# Fitting a minibinder to the helical face of an HNH endonuclease

A surface that mixes oily and charged side chains poses two problems at once. A binder has to cover the nonpolar groups, and it has to leave the nearby charges with either water or a suitable partner. This site, on an HNH endonuclease from Bacillales, was such a surface: mostly helical, with leucines and aromatic rings among acidic and basic residues.

Target sequence: MTFPLPLDLRDDERFRPFCRWCGVELTDRRRRYCGKDHEGQWVAEVLLREAFWYQREKALKRDNYECSHCGISEHEHKRRNAQGLHVHHIIMRSNGGSNYVDNLLTLCRDCHIEVHSGGASE

The starting design was a 64-residue minibinder made of two helices joined by a loop.

Starting sequence: MKSLEERIRDHAKDFLRELLDIIKRLEKHPAFSEKILIYVIKRALKMFKEQVKEIIEDYFEENQ

This is the structural model for those sequences.
């Protein structure tokens, strides 16, 4: 069995004394993994899920696949614009913004263009 | 409207940047190994394949 990354990070307490990767009970309560292979796999999975491609999908689900500004659904947006909704970084990556869902907004094409044109917050 | 090539290229640029950053951070980790790198590559490529498939499907739906 593979433990998923905890979305709520309840977190270290719930994983002790269990291997974060496979869930086997550990005899040494100071350990978080049954071995280096499982530690490597856990770290790799954390890094993969911190990637934008993963967090983008979480943002869409959070926003019910609707634009956060105008409310258009992804279905209607595809019908009108022939493309899915955009996921926008509130603080741009170039300015140190993270990929985590708290820094992401789901936007339609028109609202996304407005934000990128520099006039959005006014 | 972006061409199919442009859509895939734009996505591939973002994907590669993210993947290379993952590899860079991972190779500094004490648990890094050939096995773990292969795991990351396989998993990332599977994700890329599905993402590109969606781009292709969207492109052909809108160009009917």
């Amino acid at each position: 069995m593979t433990f998923p990354l905890p979305l709520d990070l309840r977190d270290d307490e719930r994983f002790r004394p269990f291997c974060r990767w496979c869930g086997v009970e550990l005899t040494d309560r100071r350990r978080r993994y049954c071995g280096k292979d499982h530690e490597g796999q856990w770290v790799a999975e954390v890094l993969l899920r911190e990637a934008f491609w993963y967090q983008r999908e979480k943002a869409l689900k959070r926003d019910n696949y609707e634009c956060s500004h105008c409310g258009i659904s992804e279905h209607e947006h595809k019908r009108r614009n022939a493309q899915g909704l955009h996921v926008h970084h509130i603080i741009m990556r170039s300015n140190g913004g993270s990929n985590y869902v708290d820094n992401l907004l789901t936007l339609c094409r028109d609202c996304h263009i407005e934000v990128h044109s520099g006039g959005a917050s006014e | 409207m972006k061409s199919l090539e442009e859509r895939i290229r734009d996505h591939a640029k973002d994907f590669l940047r993210e993947l290379l950053d993952i590899i860079k951070r991972l190779e500094k980790h004490p648990a890094f190994s050939e096995k773990i790198l292969i795991y990351v590559i396989k998993r990332a490529l599977k994700m890329f394949k599905e993402q590109v498939k969606e781009i292709i499907e969207d492109y052909f739906e809108e160009n009917q």

All structures and effects described here came from a structure prediction model and may not reflect real binding. Each step made one or more substitutions in the working design, meaning the best design up to that point.

## Step 1: F15L

After F15L, the binder was predicted to bind about as before. F15, in its first helix, lay against the target's W53, and leucine kept that contact. A smaller nonpolar side chain apparently served as well as an aromatic ring here. The working design kept F15.

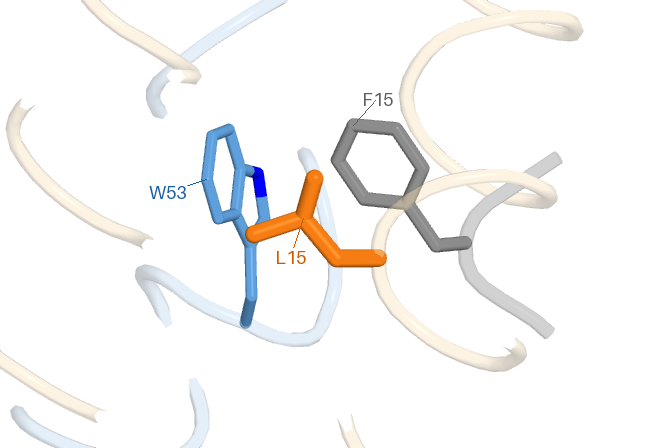
F15L beside target W53, with the old side chain in gray, the new one in orange and the target in blue. The close-ups each come from a single predicted structure, whose polar contacts are dashed; the text counts only contacts that most of the models share.

## Step 2: A31H

Introducing A31H lowered the binder's predicted affinity. A31 sat in the loop, resting on the target's E39, whereas the histidine variant could not be placed with confidence. A bulky ring may have been hard to fit where a methyl group had been, though there were no reliable new contacts to confirm that. Alanine stayed.

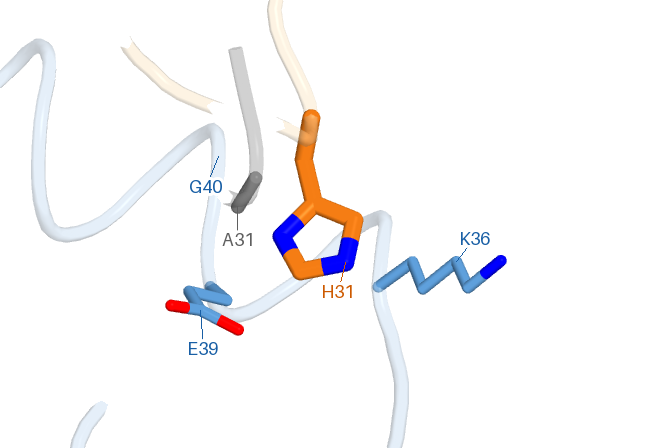
A31H with target K36, E39 and G40.

## Step 3: M47F

Between the M47F variant and the working design, the predicted advantage in binding went to the variant. M47, in the binder's second helix, had touched the target's W53, and phenylalanine did too. New contacts also formed nearby: binder V40 reached target L48, and binder A44 reached target W53.

A flat, rigid ring probably suited the tryptophan better than flexible methionine did, and may have helped the helix settle against the nonpolar patch. M47F was carried forward.

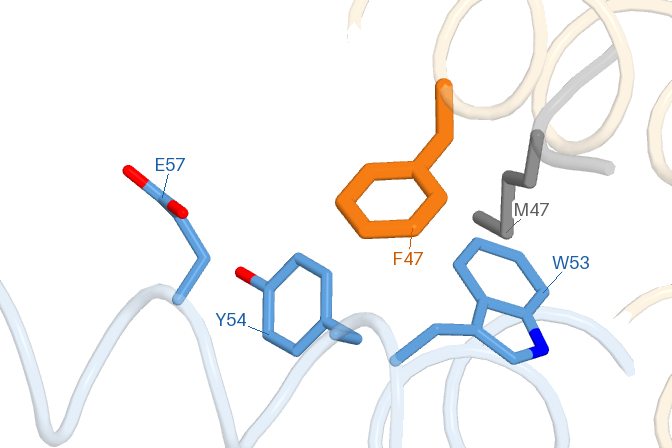
M47F with target W53, Y54 and E57.

## Step 4: F15Y, E18M, V40R and R43Y

With F15Y, E18M, V40R and R43Y in the binder, the complex was expected to be far less stable. Binder F15 and E18 had both touched target W53, and E18 had hydrogen-bonded to the backbone of target F52. Binder V40 had covered target A44 and L48, while binder R43 had formed a salt bridge with target E45.

The variant had no dependable modelled position. Putting a charged arginine on a nonpolar patch was one plausible cost, and removing a hydrogen-bonding group was another, but the effects could not be separated. The whole set was dropped.

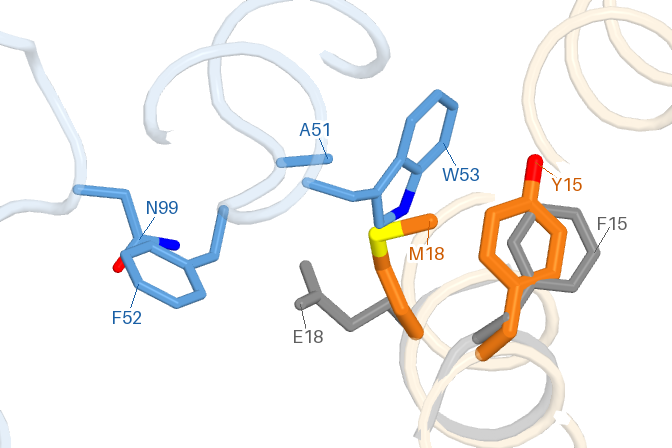
E18M and F15Y, with the variant laid onto the earlier design's pose, near target A51, F52, W53 and N99.

## Step 5: E62V

Against the target, the E62V variant was predicted to perform better than the working design. Position 62, near the end of the binder's second helix, touched the target's loop residue A82 both before and after, so the contacts alone did not explain the gain. Valine may simply have been a better neighbor for an alanine methyl group than a carboxylate, which prefers water. E62V joined the working design.

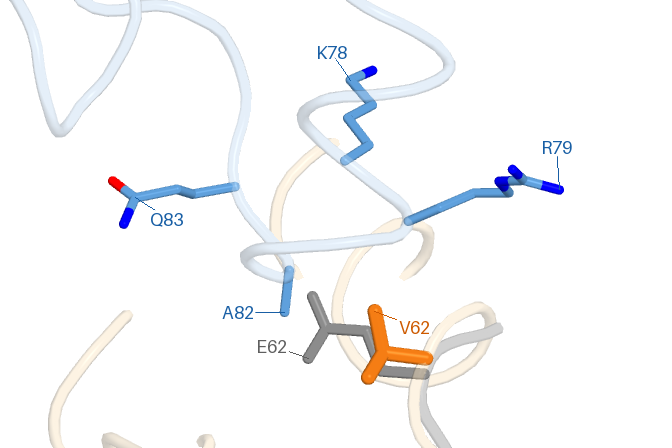
E62V with target K78, R79, A82 and Q83.

## Step 6: I22Y, I36M, R43K and V62I

For this binder, combining I22Y, I36M, R43K and V62I severely hindered predicted binding. Binder I22 had nestled among target L47, L48 and W53, and binder I36 had lain over target G40 and Q41. The binder's R43 had met target E45 and L48, and its V62 had met target A82.

The new arrangement was too uncertain to read contacts from. A large tyrosine with a polar tip could have crowded the nonpolar cluster, although I22Y was never tested alone. None of these substitutions was kept.

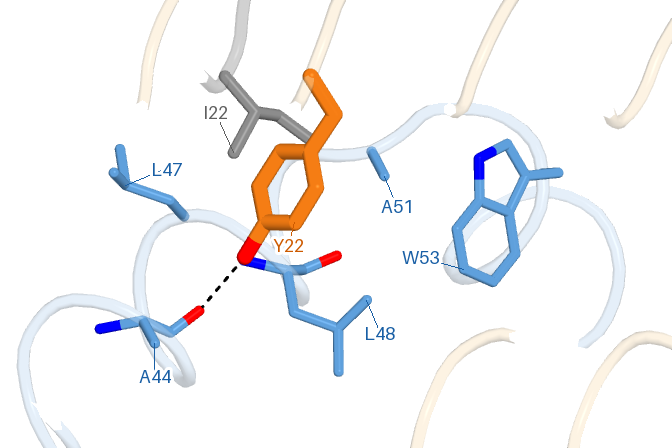
I22Y with target A44, L47, L48, A51 and W53.

## Step 7: V40A

After V40A, the binder was expected to hold on about as tightly as before. Valine had rested on the target's A44 and L48, which the shorter alanine only grazed. Meanwhile, binder K35 gained a packing contact with target D37. Full coverage by valine seemed dispensable, but with no gain from trimming it, V40 remained.

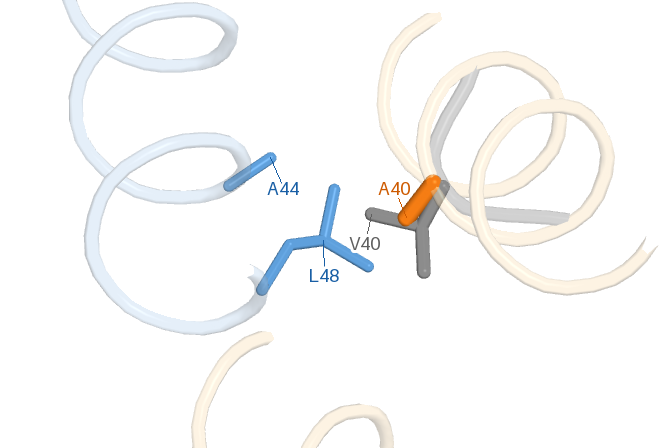
V40A opposite target A44 and L48.

## Step 8: A44L

Putting A44L into the binder reduced its computed affinity. The binder's A44 had touched target W53, and leucine reached target L48 as well. However, binder I22 lost its own contact with that leucine, and binder R43 moved away from the like charge of target R49.

The larger side chain may have intruded on space that was already well filled. Extra nonpolar bulk can cost more than it adds when it displaces a neighbor. The working design retained alanine.

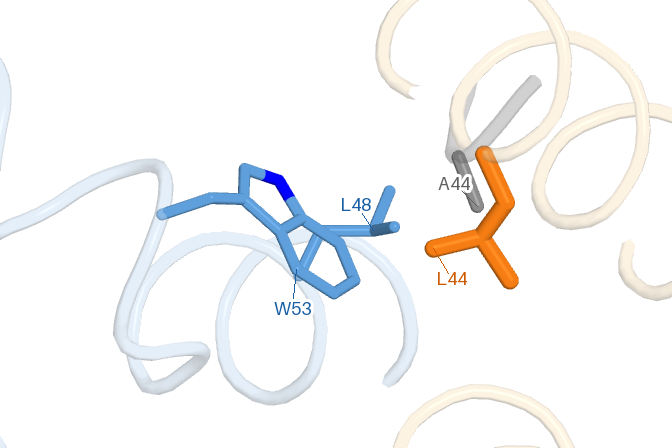
Binder A44L with target L48 and W53.

## Step 9: E50K

The E50K variant and the working design tied in predicted binding. Neither glutamate nor lysine at this position in the binder's second helix made a lasting contact with the target, which probably explained why even a charge reversal mattered so little. The substitution was not kept.

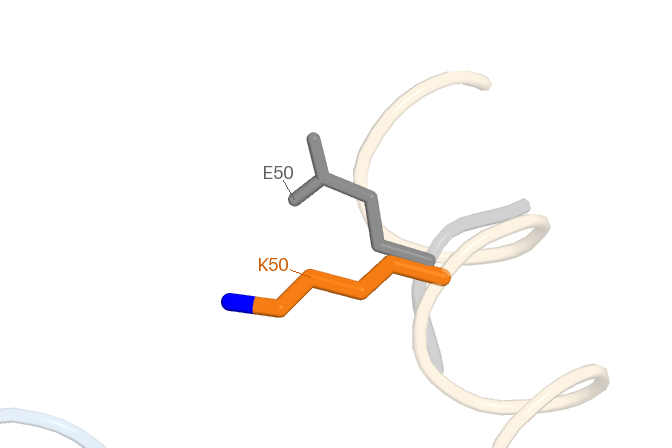
Binder E50K, with no target residue close enough to be drawn.

## Step 10: R17K

With R17K in the binder, the modelled complex was about as stable as before. The substitution preserved a positive charge in the first helix, and neither side chain consistently reached the target. The working design was unchanged.

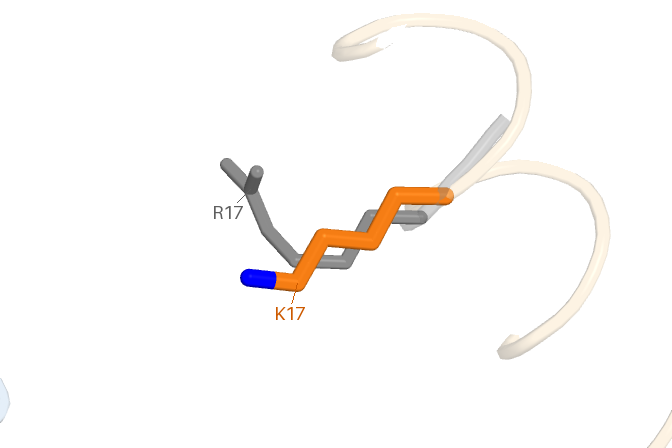
Binder R17K, with no target residue near enough to show.

## Step 11: Y39N

The Y39N variant performed on par with the working design in the prediction. Binder Y39 had leaned on target A44 and hydrogen-bonded to target E45, while asparagine made no persistent contact. Binder R43 also ceased to sit near target R49.

Either the tyrosine's contacts were worth little, or relief of that repulsion offset their loss. Hydrogen bonds often add little when water can replace them. Y39 stayed.

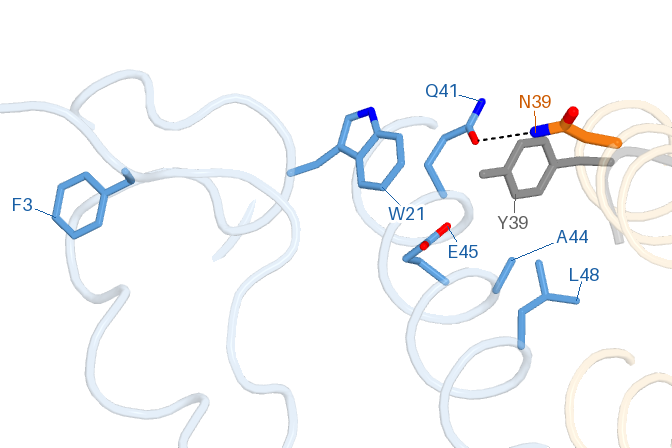
Y39N with target F3, W21, Q41, A44, E45 and L48.

## Step 12: H29K

For this binder, H29K was predicted to hinder binding. The loop histidine had touched both E39 and V43 of the target, and lysine kept only the valine contact. Farther away, binder V62 gained a contact with target R79.

Although lysine is positive and target E39 is negative, no salt bridge appeared. Opposite charges need suitable geometry to pair, and this one may have been left unpaired beside a nonpolar side chain. Histidine was retained.

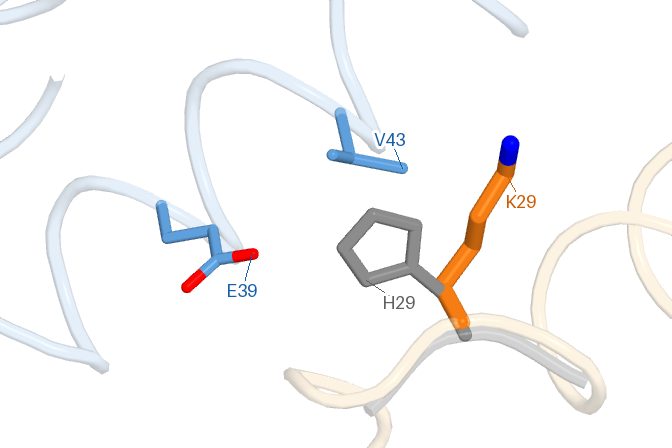
H29K with target E39 and V43.

## Step 13: R43E

After R43E, the binder's predicted grip was about the same. Arginine had formed a salt bridge with target E45 and touched target L48, but it also sat near the positive target R49. Glutamate kept only the leucine contact. An attraction and a repulsion disappeared together and may have roughly cancelled. The working design kept R43.

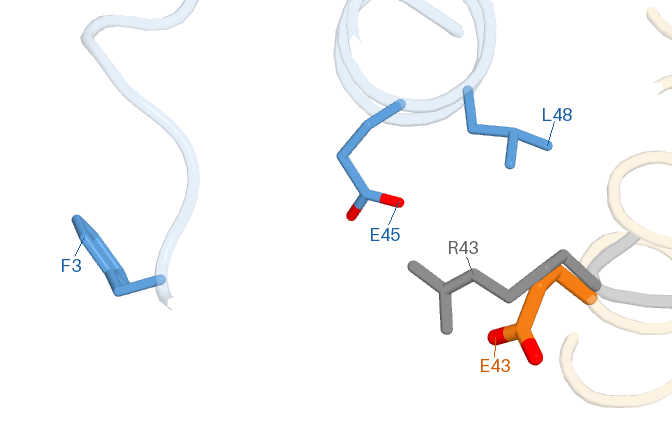
R43E with target F3, E45 and L48.

## Step 14: K35N, V40W, A44I and F47M

Introducing K35N, V40W, A44I and F47M sharply lowered the binder's predicted affinity. Position 35 lost its salt bridge with target D37. Tryptophan at 40 added target E45 to the valine's old contacts, isoleucine at 44 touched target L48 as well as W53, and methionine at 47 still met target W53.

Elsewhere, binder I22 lost target L48, and binder Y39 lost target A44 and E45. Crowding seemed plausible, as with A44L, and F47M also undid an earlier gain. No single substitution could be assigned the loss, and all were discarded.

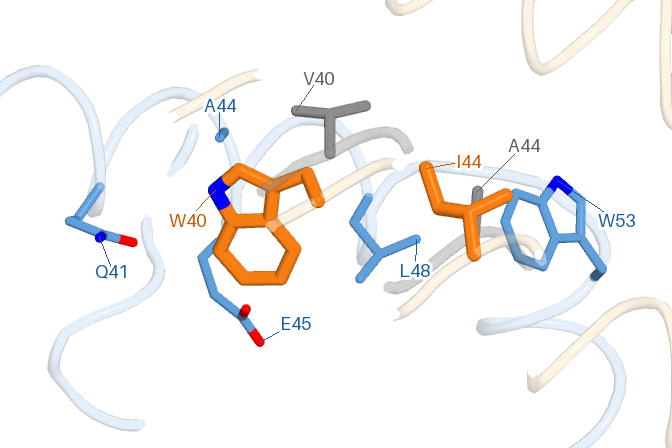
Binder V40W and A44I with target Q41, A44, E45, L48 and W53.

## Step 15: R17K, I38K, Q51R and D58A

When the variant with R17K, I38K, Q51R and D58A was set against the working design, predicted binding favored the variant. Binder positions 17 and 38 had no regular target contact before or after. Binder Q51 had only brushed target W53, whereas R51 lay against target R56 despite their like charges. D58A gave up a salt bridge with target K78, but alanine still touched that lysine and also reached target Q83.

Binder E54 switched its salt bridge from target K78 to target R56. This rearranged charge network may have supplied the benefit, though the individual contributions were unresolved, and R17K alone had been neutral. All four substitutions were carried forward.

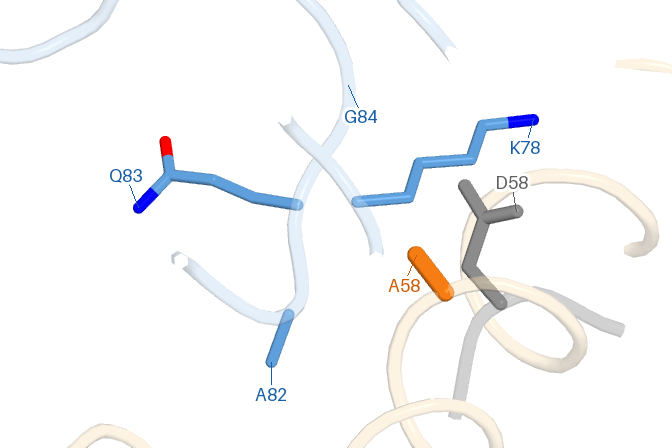
D58A with target K78, A82, Q83 and G84.

## Step 16: E18M

Once the binder acquired E18M, the complex was predicted to be much less stable. Glutamate had touched target A51, F52 and W53 and hydrogen-bonded to the backbone of F52. Methionine lost that bond and lay against target A51, F52 and Y100.

The binder also shifted on the target. Its I22 left target W53, its R25 lost a salt bridge with target E50, and its R7 traded a backbone hydrogen bond at target A82 for one at target S94. The glutamate's hydrogen bond probably helped hold the first helix in register, a job for which methionine is poorly equipped. E18 stayed.

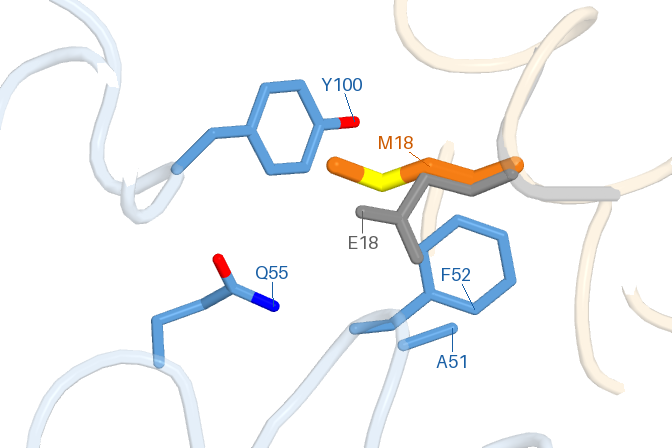
E18M, with the old binder laid onto the new pose, near target A51, F52, Q55 and Y100.

## Step 17: A58F

Against the target, the A58F variant was computed to perform worse than the working design. Alanine had touched target K78 and Q83, while phenylalanine touched target K78 and G84. The binder's E61 and V62 gained contacts with that lysine, but its R51 and E54 both lost their hold on target R56. The ring may have traded a useful set of interactions for a poorer one. Alanine was kept.

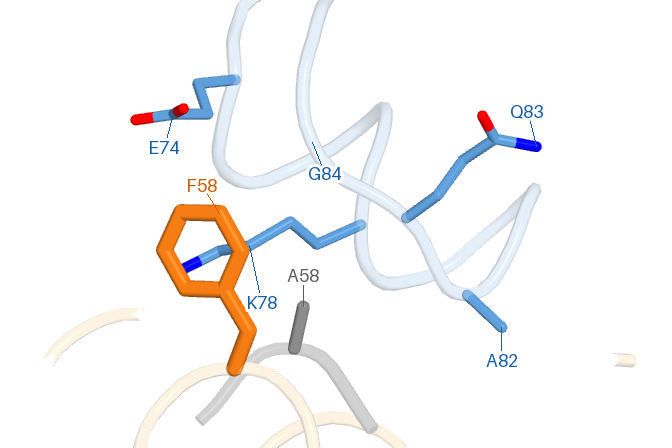
A58F with target E74, K78, A82, Q83 and G84.

## Step 18: H29I

For this binder, H29I was neutral for predicted binding. Isoleucine kept the histidine's contact with target V43 and lost the one with target E39. Binder M1 and A31 gained contacts with target A82 and K36, respectively, while losses included binder I22 on target L48 and the salt bridge from binder K35 to target D37.

Lysine had also lost target E39, in an earlier working design, and had fared poorly. That suggested its charge or shape had mattered more than the missing contact. H29 remained.

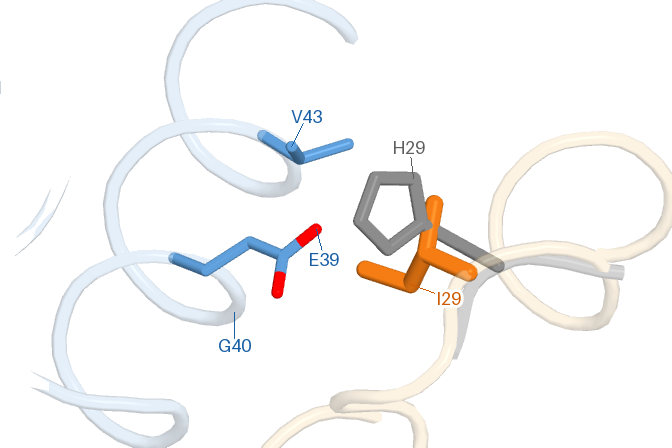
H29I with target E39, G40 and V43.

## Step 19: V40A

After V40A, now made in the updated working design, the binder was again predicted to bind about as before. Alanine scarcely reached target A44 and L48, which valine had covered. Binder L26 gained a contact with target V43, and binder Y39 lost one with target L48. The smaller side chain was thus tolerated in both backgrounds, but valine stayed.

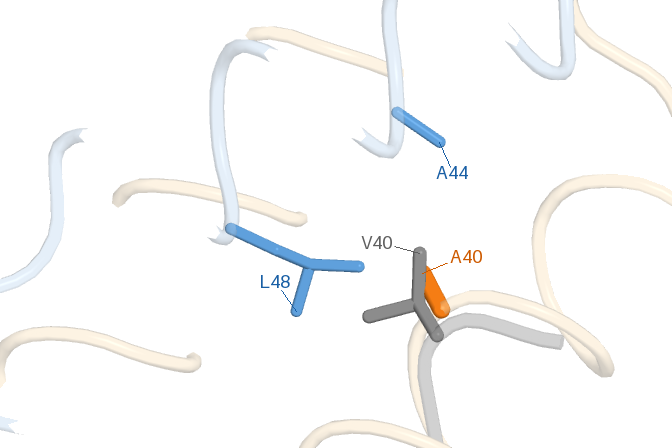
V40A beside target A44 and L48.

## The resulting design

The best design overall came from step 15 and carried R17K, I38K, M47F, Q51R, D58A and E62V. Its predicted binding was far better than that of the starting design, and its interface was modelled with confidence.

Final sequence: MKSLEERIRDHAKDFLKELLDIIKRLEKHPAFSEKILKYVIKRALKFFKERVKEIIEAYFEVNQ

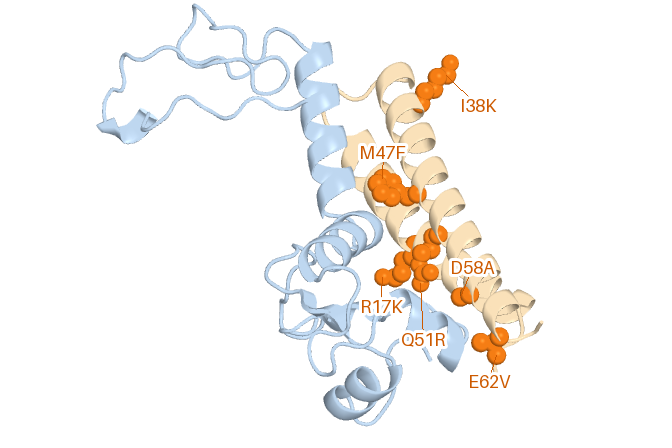
The whole final complex, with the target in pale blue, the binder in pale orange and side chains that differ from the start as orange spheres.

## What this target wants from a binder

The predictions favored a closely fitted nonpolar surface over the target's L47, L48 and W53. Binder I22 and L26 supplied aliphatic packing there, and phenylalanine was preferred to methionine at 47. Binder position 15 accepted phenylalanine or leucine, 40 accepted valine or alanine, and 44 did best as alanine.

Among polar contacts, the predictions most clearly favored glutamate at binder position 18, bonded to the backbone of target F52. The links from binder Y39 and R43 to target E45 could each be given up with little change. In the binder's loop, alanine was preferred to histidine at 31, and histidine or isoleucine to lysine at 29. Toward the end of the second helix, valine beat glutamate at 62, and R51 and A58 were favored as part of a set that paired binder E54 with target R56.

The changes to avoid, by these predictions, were added bulk at binder positions 31, 44 and 58, lysine at 29, and above all a nonpolar replacement such as methionine for the hydrogen-bonding glutamate at 18.